The target was a Zn-dependent hydrolase (glyoxylase) from Metallosphaera yellowstonensis.

Target sequence: MEGVNVIYTPGHTSDSVTLHLPHENVVIVGDILQGTGSGLRLPVIYEDKDQLLESVRRIASLNPQFVYVSHGTSGKPRWPDEIK

Starting nanobody, numbered sequentially along its chain: EVQLVESGGGLVQPGGSLRLSCAASGVTSDIILVGWFRQAPGKGREFVATHFRRDGVDRTNYADSVKGRFTISRDNAGNSVYLQMNSLRAEDTAVYYCLFAISDPGNPETAPGYWGQGTQVTVSS

Structure prediction before any mutation:
């Protein structure tokens, strides 16, 4: 049954996870990203910035059509400049 | 076979409260993620709340639109998850679905996900 992939995405905390719903082509990222009117940004508080960036790069590589965030505006992703 | 049954939906006035329940049967491995999603007519399924638990570590996340009003909780003695919904608004009207992700020891990077059938919540002034 294809349903939900649970992906470890540490950096904000060591136990942060992201849900990937591949059939819907969406991700639910919790607190590793915040949504703004101009796109997605890194959270203000995090434990390990390098780990956070790697996690966000991995989620971006899934090329989701929609990103659900716990803080701010969910939507079609415009990734933070820091992951370039 | 894992099956999820939601209950607790119904008709409520604005400002009221409801408590949704989701009971799982047929579970043979750890439930590492539980969550609630909702779908209003003509819209996509929207994230509401999730609770992750693995190796004694708990994390809970809420959508901004429900923070401070909704609380996800989980029965440690059983395979049930709940959504306490307070201060309900008309925009909370939707079919609510529960989601469980259950560990697969043979594939630790992913966990099979299971959706419930949905329970209708209607907030009408």

All structures and effects described here are model-based predictions, and none was tested experimentally.

## Trial 1: R54S and Y114I

When R54S in CDR2 and Y114I in CDR3 were introduced into the starting design, the initial reference, predicted binding held about steady. R54 had lain against target Y8 and hydrogen-bonded to it, whereas S54, in a shifted pose, bonded to the backbone of target V17. I114 lost the tyrosine's contact with target M1. The new contacts may have offset the losses, and the reference was kept.

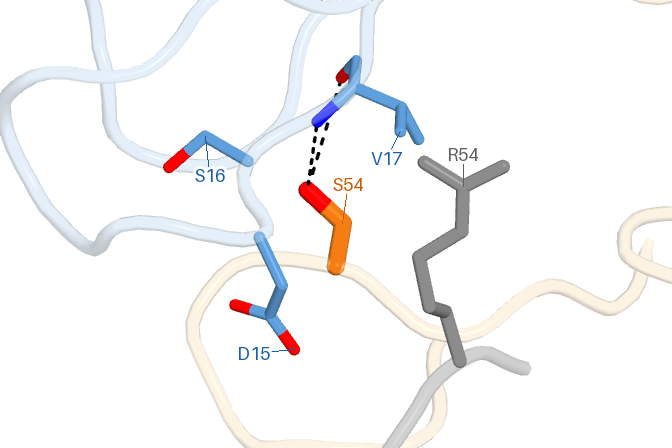
R54S near target D15, S16 and V17, with the old binder laid onto the new pose, the old side chain gray, the new one orange and target residues blue. The close-ups each come from a single predicted structure, whose polar contacts are dashed; the text follows the consensus of the predictions, so the two can differ.

## Trial 2: A101P and G113L

The variant with A101P and G113L, both in CDR3, was predicted to lose affinity. A101 had grazed target V6, and G113 had lightly touched target M1, G3 and V4. The variant could not be placed reliably on the target. Proline removes a backbone NH and leucine adds bulk, so either could have disturbed the loop.

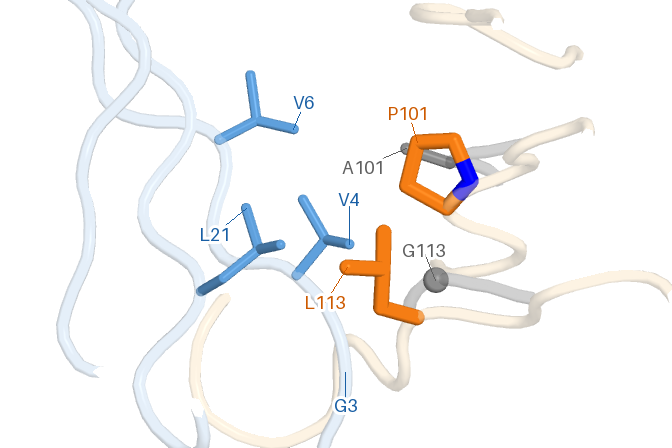
A101P and G113L near target G3, V4, V6 and L21, laid onto the earlier design's pose.

## Trial 3: L99A and Y114R

After L99A and Y114R in CDR3, predicted affinity was lower. L99 had rested against target V4 and Y114 against target M1, and the variant had no dependable binding mode. Shrinking one side chain and charging the other plausibly weakened this nonpolar patch, though their effects could not be separated.

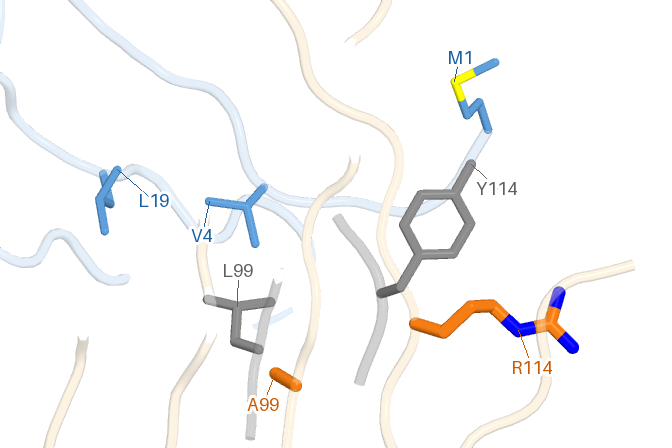
L99A and Y114R near target M1, V4 and L19.

## Trial 4: R54F and L99V

Given R54F in CDR2 and L99V in CDR3, predicted binding dropped. Phenylalanine could not reproduce the arginine's hydrogen bond to target Y8, and valine offered less reach toward target V4. The placement was uncertain, so neither explanation could be checked against new contacts.

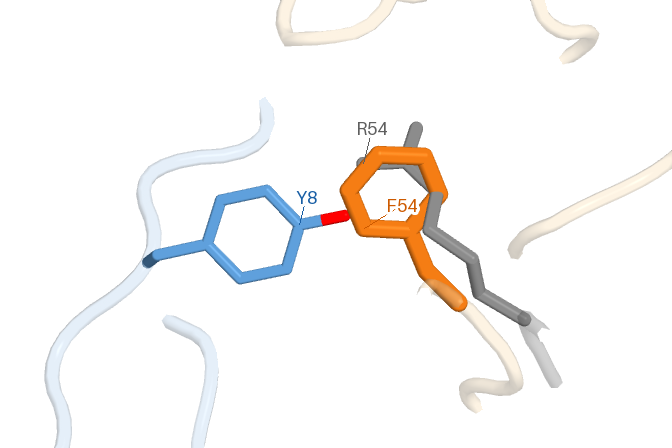
R54F near target Y8, laid onto the earlier design's pose.

## Trial 5: F52L and G113N

When F52L in CDR2 and G113N in CDR3 were introduced, predicted binding declined, and no trustworthy pose emerged. The F52 ring had covered target V17, and leucine offered a smaller, nonplanar surface. Asparagine may also have crowded the spot where G113 approached the start of the target chain.

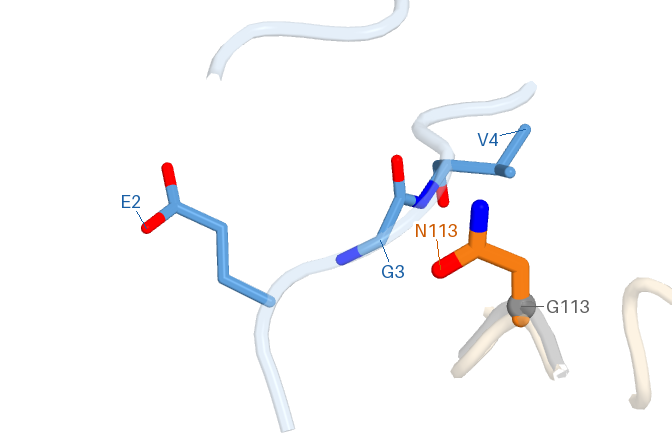
G113N near target E2, G3 and V4, laid onto the earlier design's pose.

## Trial 6: R54K and I102V

The variant with R54K in CDR2 and I102V in CDR3 was predicted to keep roughly the affinity of the reference. K54 only brushed target Y8, without the arginine's hydrogen bond, and neither residue at binder position 102 engaged the target consistently. As in trial 1, that hydrogen bond appeared dispensable.

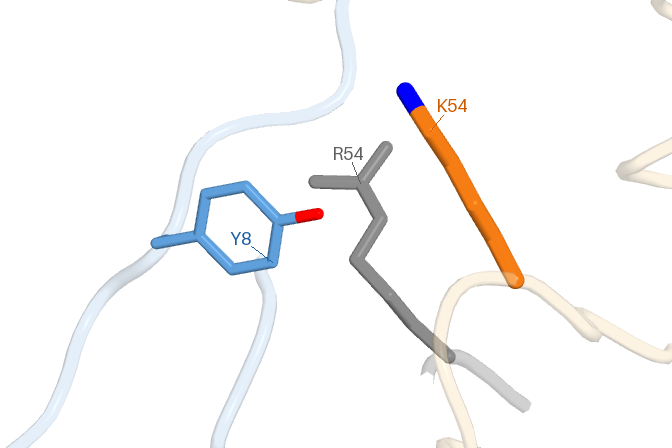
R54K beside target Y8.

## Trial 7: T50D

After T50D in CDR2, predicted affinity was about the same. T50 had grazed target L19, and D50 grazed both L19 and I28, while binder F37 gained contact with target Y68. A carboxylate is a poor partner for aliphatic side chains, but perhaps the contact was too light to matter. The starting design remained the reference.

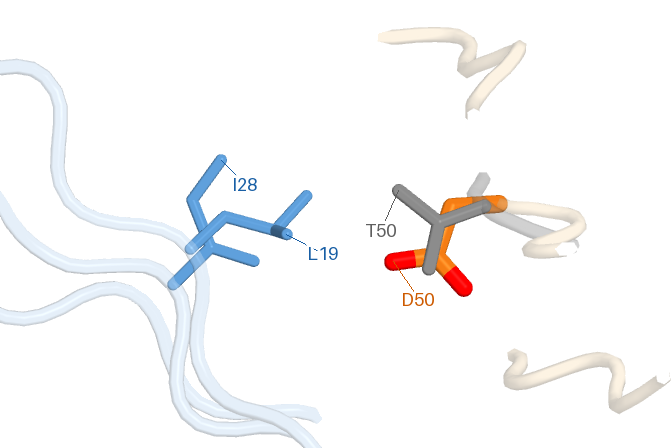
T50D near target L19 and I28.

## Trial 8: V57Q

Given V57Q in CDR2, predicted binding fell. V57 had sat against target D15, and the glutamine variant could not be positioned with confidence. A polar side chain might seem a better neighbor for aspartate, so the old contact did not explain the loss.

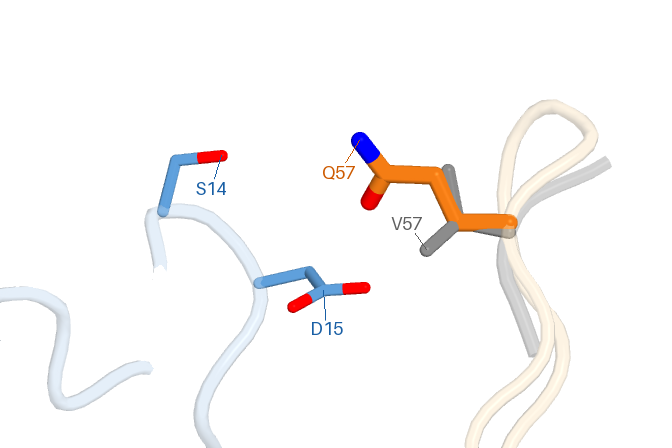
V57Q near target S14 and D15.

## Trial 9: A111P

When A111P was introduced into CDR3, predicted binding improved. A111 had only skimmed target V4 and V6. P111 pressed against V6 and formed a backbone-to-backbone hydrogen bond with V4, both in a target strand. Proline has no NH to donate, but its carbonyl can accept a bond, and its ring may have steadied the loop alongside the strand.

Binder F37, T50 and K67 also gained contacts with target L21, L19 and S70, respectively. This variant became the reference.

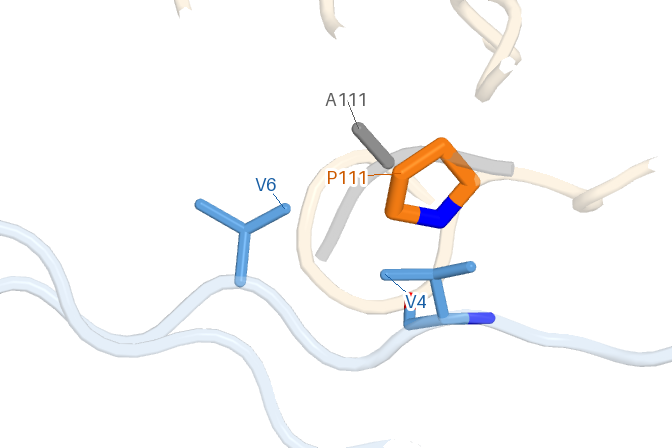
A111P beside target V4 and V6.

## Trial 10: D55I and L99Y

The variant with D55I in CDR2 and L99Y in CDR3 was predicted to lose much of its affinity. In the reference, D55 had only slight contact with target Y8, and L99 with target L21. The variant had no reliable pose. Tyrosine may have been too large beside the target's nonpolar strands, but the loss of the aspartate could also have contributed.

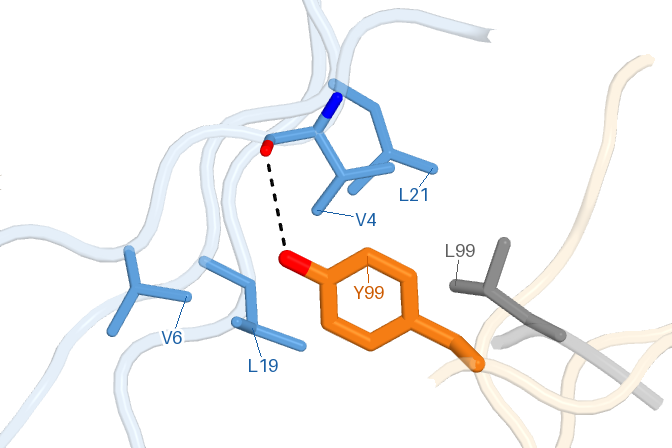
L99Y near target V4, V6, L19 and L21.

## Trial 11: V57R

After V57R in CDR2, predicted affinity was lower. V57 had touched target D15, but R57 found no lasting partner, despite having the opposite charge to that aspartate. Binder T50, K67 and A101 also lost their contacts with target L19, S70 and V4, respectively.

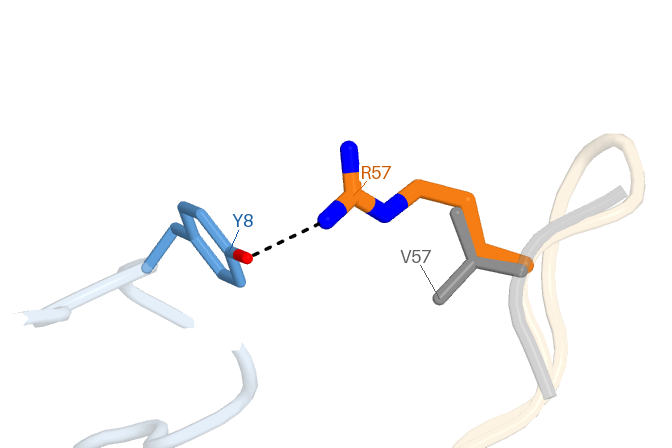
V57R near target Y8, with the old binder laid onto the new pose.

## Trial 12: F52W

Given F52W in CDR2, predicted binding dropped, and the model settled on no convincing complex. In the reference, F52 nestled among target V6, Y8 and V17. Tryptophan preserved the aromatic character, so its larger size or different shape was the likely difficulty.

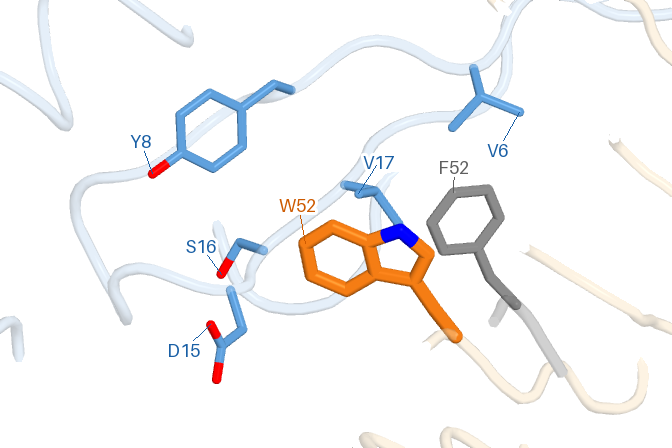
F52W near target V6, Y8, D15, S16 and V17.

## Trial 13: V57R and R59K

When V57R and R59K were introduced together into CDR2, predicted binding improved. Where V57 had touched target D15, R57 now lay across Y8, D15 and V17. R59 had hydrogen-bonded to target T13 and formed salt bridges with target D15 and D31, whereas K59 simply rested against D15.

V57R alone had been unfavorable in the same reference, so its effect depended on its neighbor. The slimmer lysine may have allowed R57 to settle onto the target, although R59K was never tried alone. Both replacements were carried into the new reference.

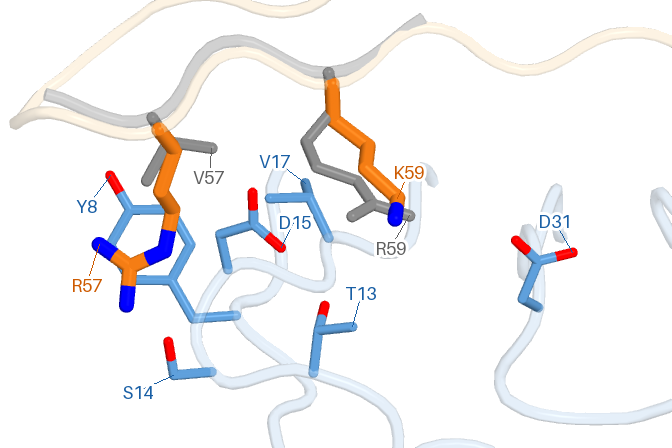
V57R and R59K near target Y8, T13, S14, D15, V17 and D31.

## Trial 14: L33F and G113Y

The variant with L33F in CDR1 and G113Y in CDR3 was predicted to lose a great deal of affinity. F33 still met target L19, as the leucine had, but the binder adopted a different pose. G113 had made a backbone-to-backbone hydrogen bond with target E2, while Y113 instead leaned on target V6. The added bulk at either site may have pulled CDR3 out of register with the strand.

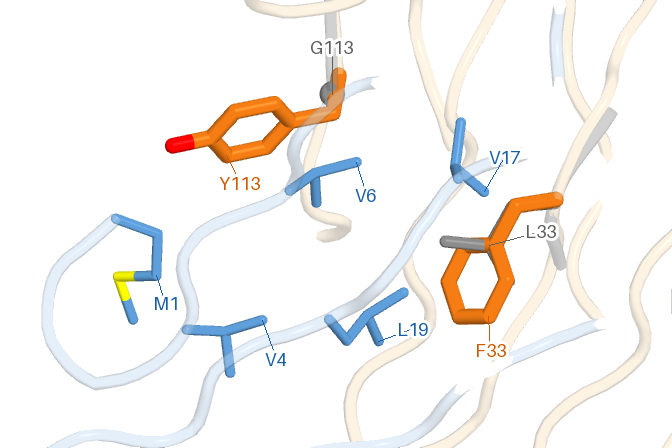
L33F and G113Y near target M1, V4, V6, V17 and L19, with the old binder laid onto the new pose.

## Trial 15: S103D, E109D and P111V

After S103D, E109D and P111V in CDR3, predicted affinity was higher. Neither S103 nor D103 engaged the target consistently, and D109 retained the backbone hydrogen bond that E109 had made with target V6. V111 preserved the backbone bond to target V4, while its side chain rested on V4 rather than on V6 as proline had.

Valine favors an extended backbone, which may have suited this strand pairing, but no replacement was isolated. All three were carried into the new reference.

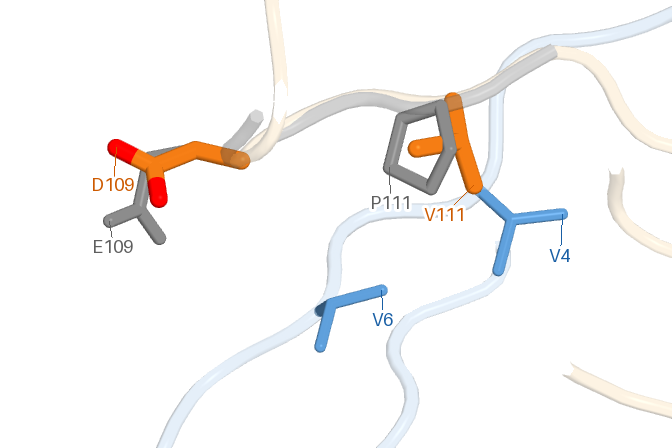
P111V and E109D beside target V4 and V6.

## Trial 16: R57Y and K59Y

Given R57Y and K59Y in CDR2, predicted binding dropped. Y57 covered the same target residues as the arginine: Y8, D15 and V17. K59 had formed a salt bridge with D15 in this reference, whereas Y59 lay against target S16 and V17 and hydrogen-bonded to the backbone of target D31.

Binder R45 gained a salt bridge with target E24, but binder E46, D55 and A101 lost interactions with target Y68, Y8 and V4, respectively. Removing both positive charges beside D15 plausibly cost more than the rings supplied.

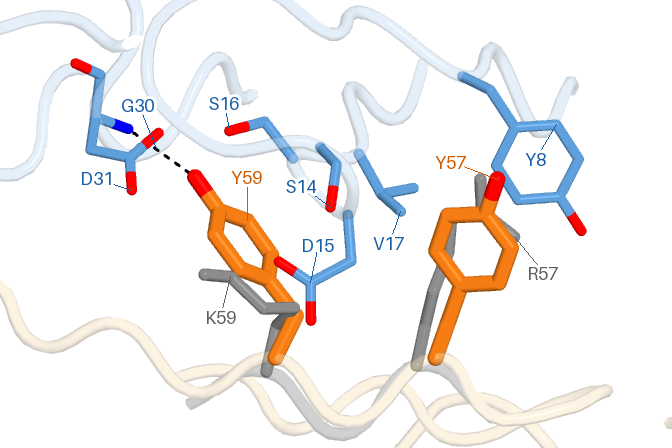
R57Y and K59Y near target Y8, S14, D15, S16, V17, G30 and D31.

## Trial 17: F52R

When F52R was introduced into CDR2, predicted binding declined sharply. R52 kept the ring's contact with target V17 but left V6 and Y8, forming a salt bridge with target D15 and a hydrogen bond to its backbone. The binder moved, losing the hydrogen bonds from its R54 and D55 to target Y8 and from its R45 to target Y68. The new charge pair apparently could not make up for the lost aromatic packing.

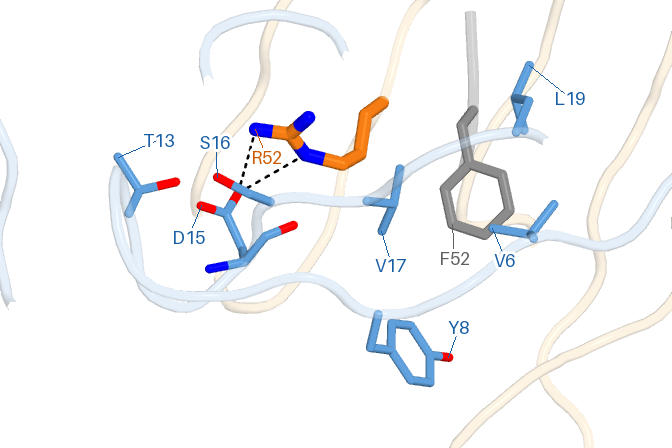
F52R near target V6, Y8, T13, D15, S16, V17 and L19.

## Trial 18: L33R

The variant with L33R in CDR1 was predicted to bind far more weakly. L33 had rested on target L19, whereas R33 lay against target V17 and hydrogen-bonded to the backbone of target D15. In the displaced pose, binder F37 moved from target L21 to L19, and binder R45 and E46 lost their hold on target Y68. The nonpolar site at L19 probably could not accommodate the charge.

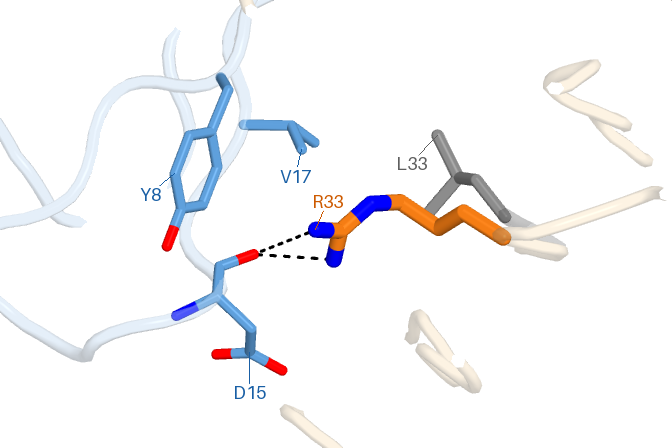
L33R near target Y8, D15 and V17, with the old binder laid onto the new pose.

## The resulting design

The best design was the reference established in trial 15, which differed from the start by V57R, R59K, S103D, E109D and A111V. Its interface was modelled with confidence, and its predicted binding was far better than that of the starting nanobody.

Final sequence: EVQLVESGGGLVQPGGSLRLSCAASGVTSDIILVGWFRQAPGKGREFVATHFRRDGRDKTNYADSVKGRFTISRDNAGNSVYLQMNSLRAEDTAVYYCLFAIDDPGNPDTVPGYWGQGTQVTVSS

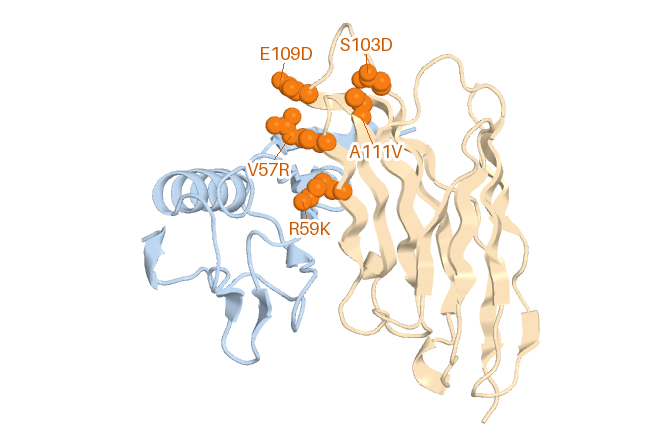
The whole final complex, with the target pale blue, the binder pale orange and side chains that differ from the start as orange spheres.

## What the target wanted

The predictions favored a CDR3 running along the target's first strand, with backbone hydrogen bonds from binder D109, V111 and G113 to target V6, V4 and E2. Proline or valine suited binder position 111. Keeping G113 and L99 was the safer choice, since every variant altering either fared worse, though always alongside another replacement.

The target's nonpolar strands favored hydrophobic partners of fitting size: binder L33 against L19, and binder F52 among V6, Y8 and V17. The framework extended this surface, with binder F37, F47 and W115 covering target L21, I28 and Y68 between them, although those positions were never varied.

Near target D15, the predictions favored binder R57 together with K59, while binder positions 50, 54, 102 and 114 tolerated some change. They argued against tryptophan at binder position 52, glutamine at 57, R57 beside R59, and paired tyrosines at 57 and 59. Among the costliest replacements were arginines at 33 and 52, which put charge where nonpolar side chains had met the target.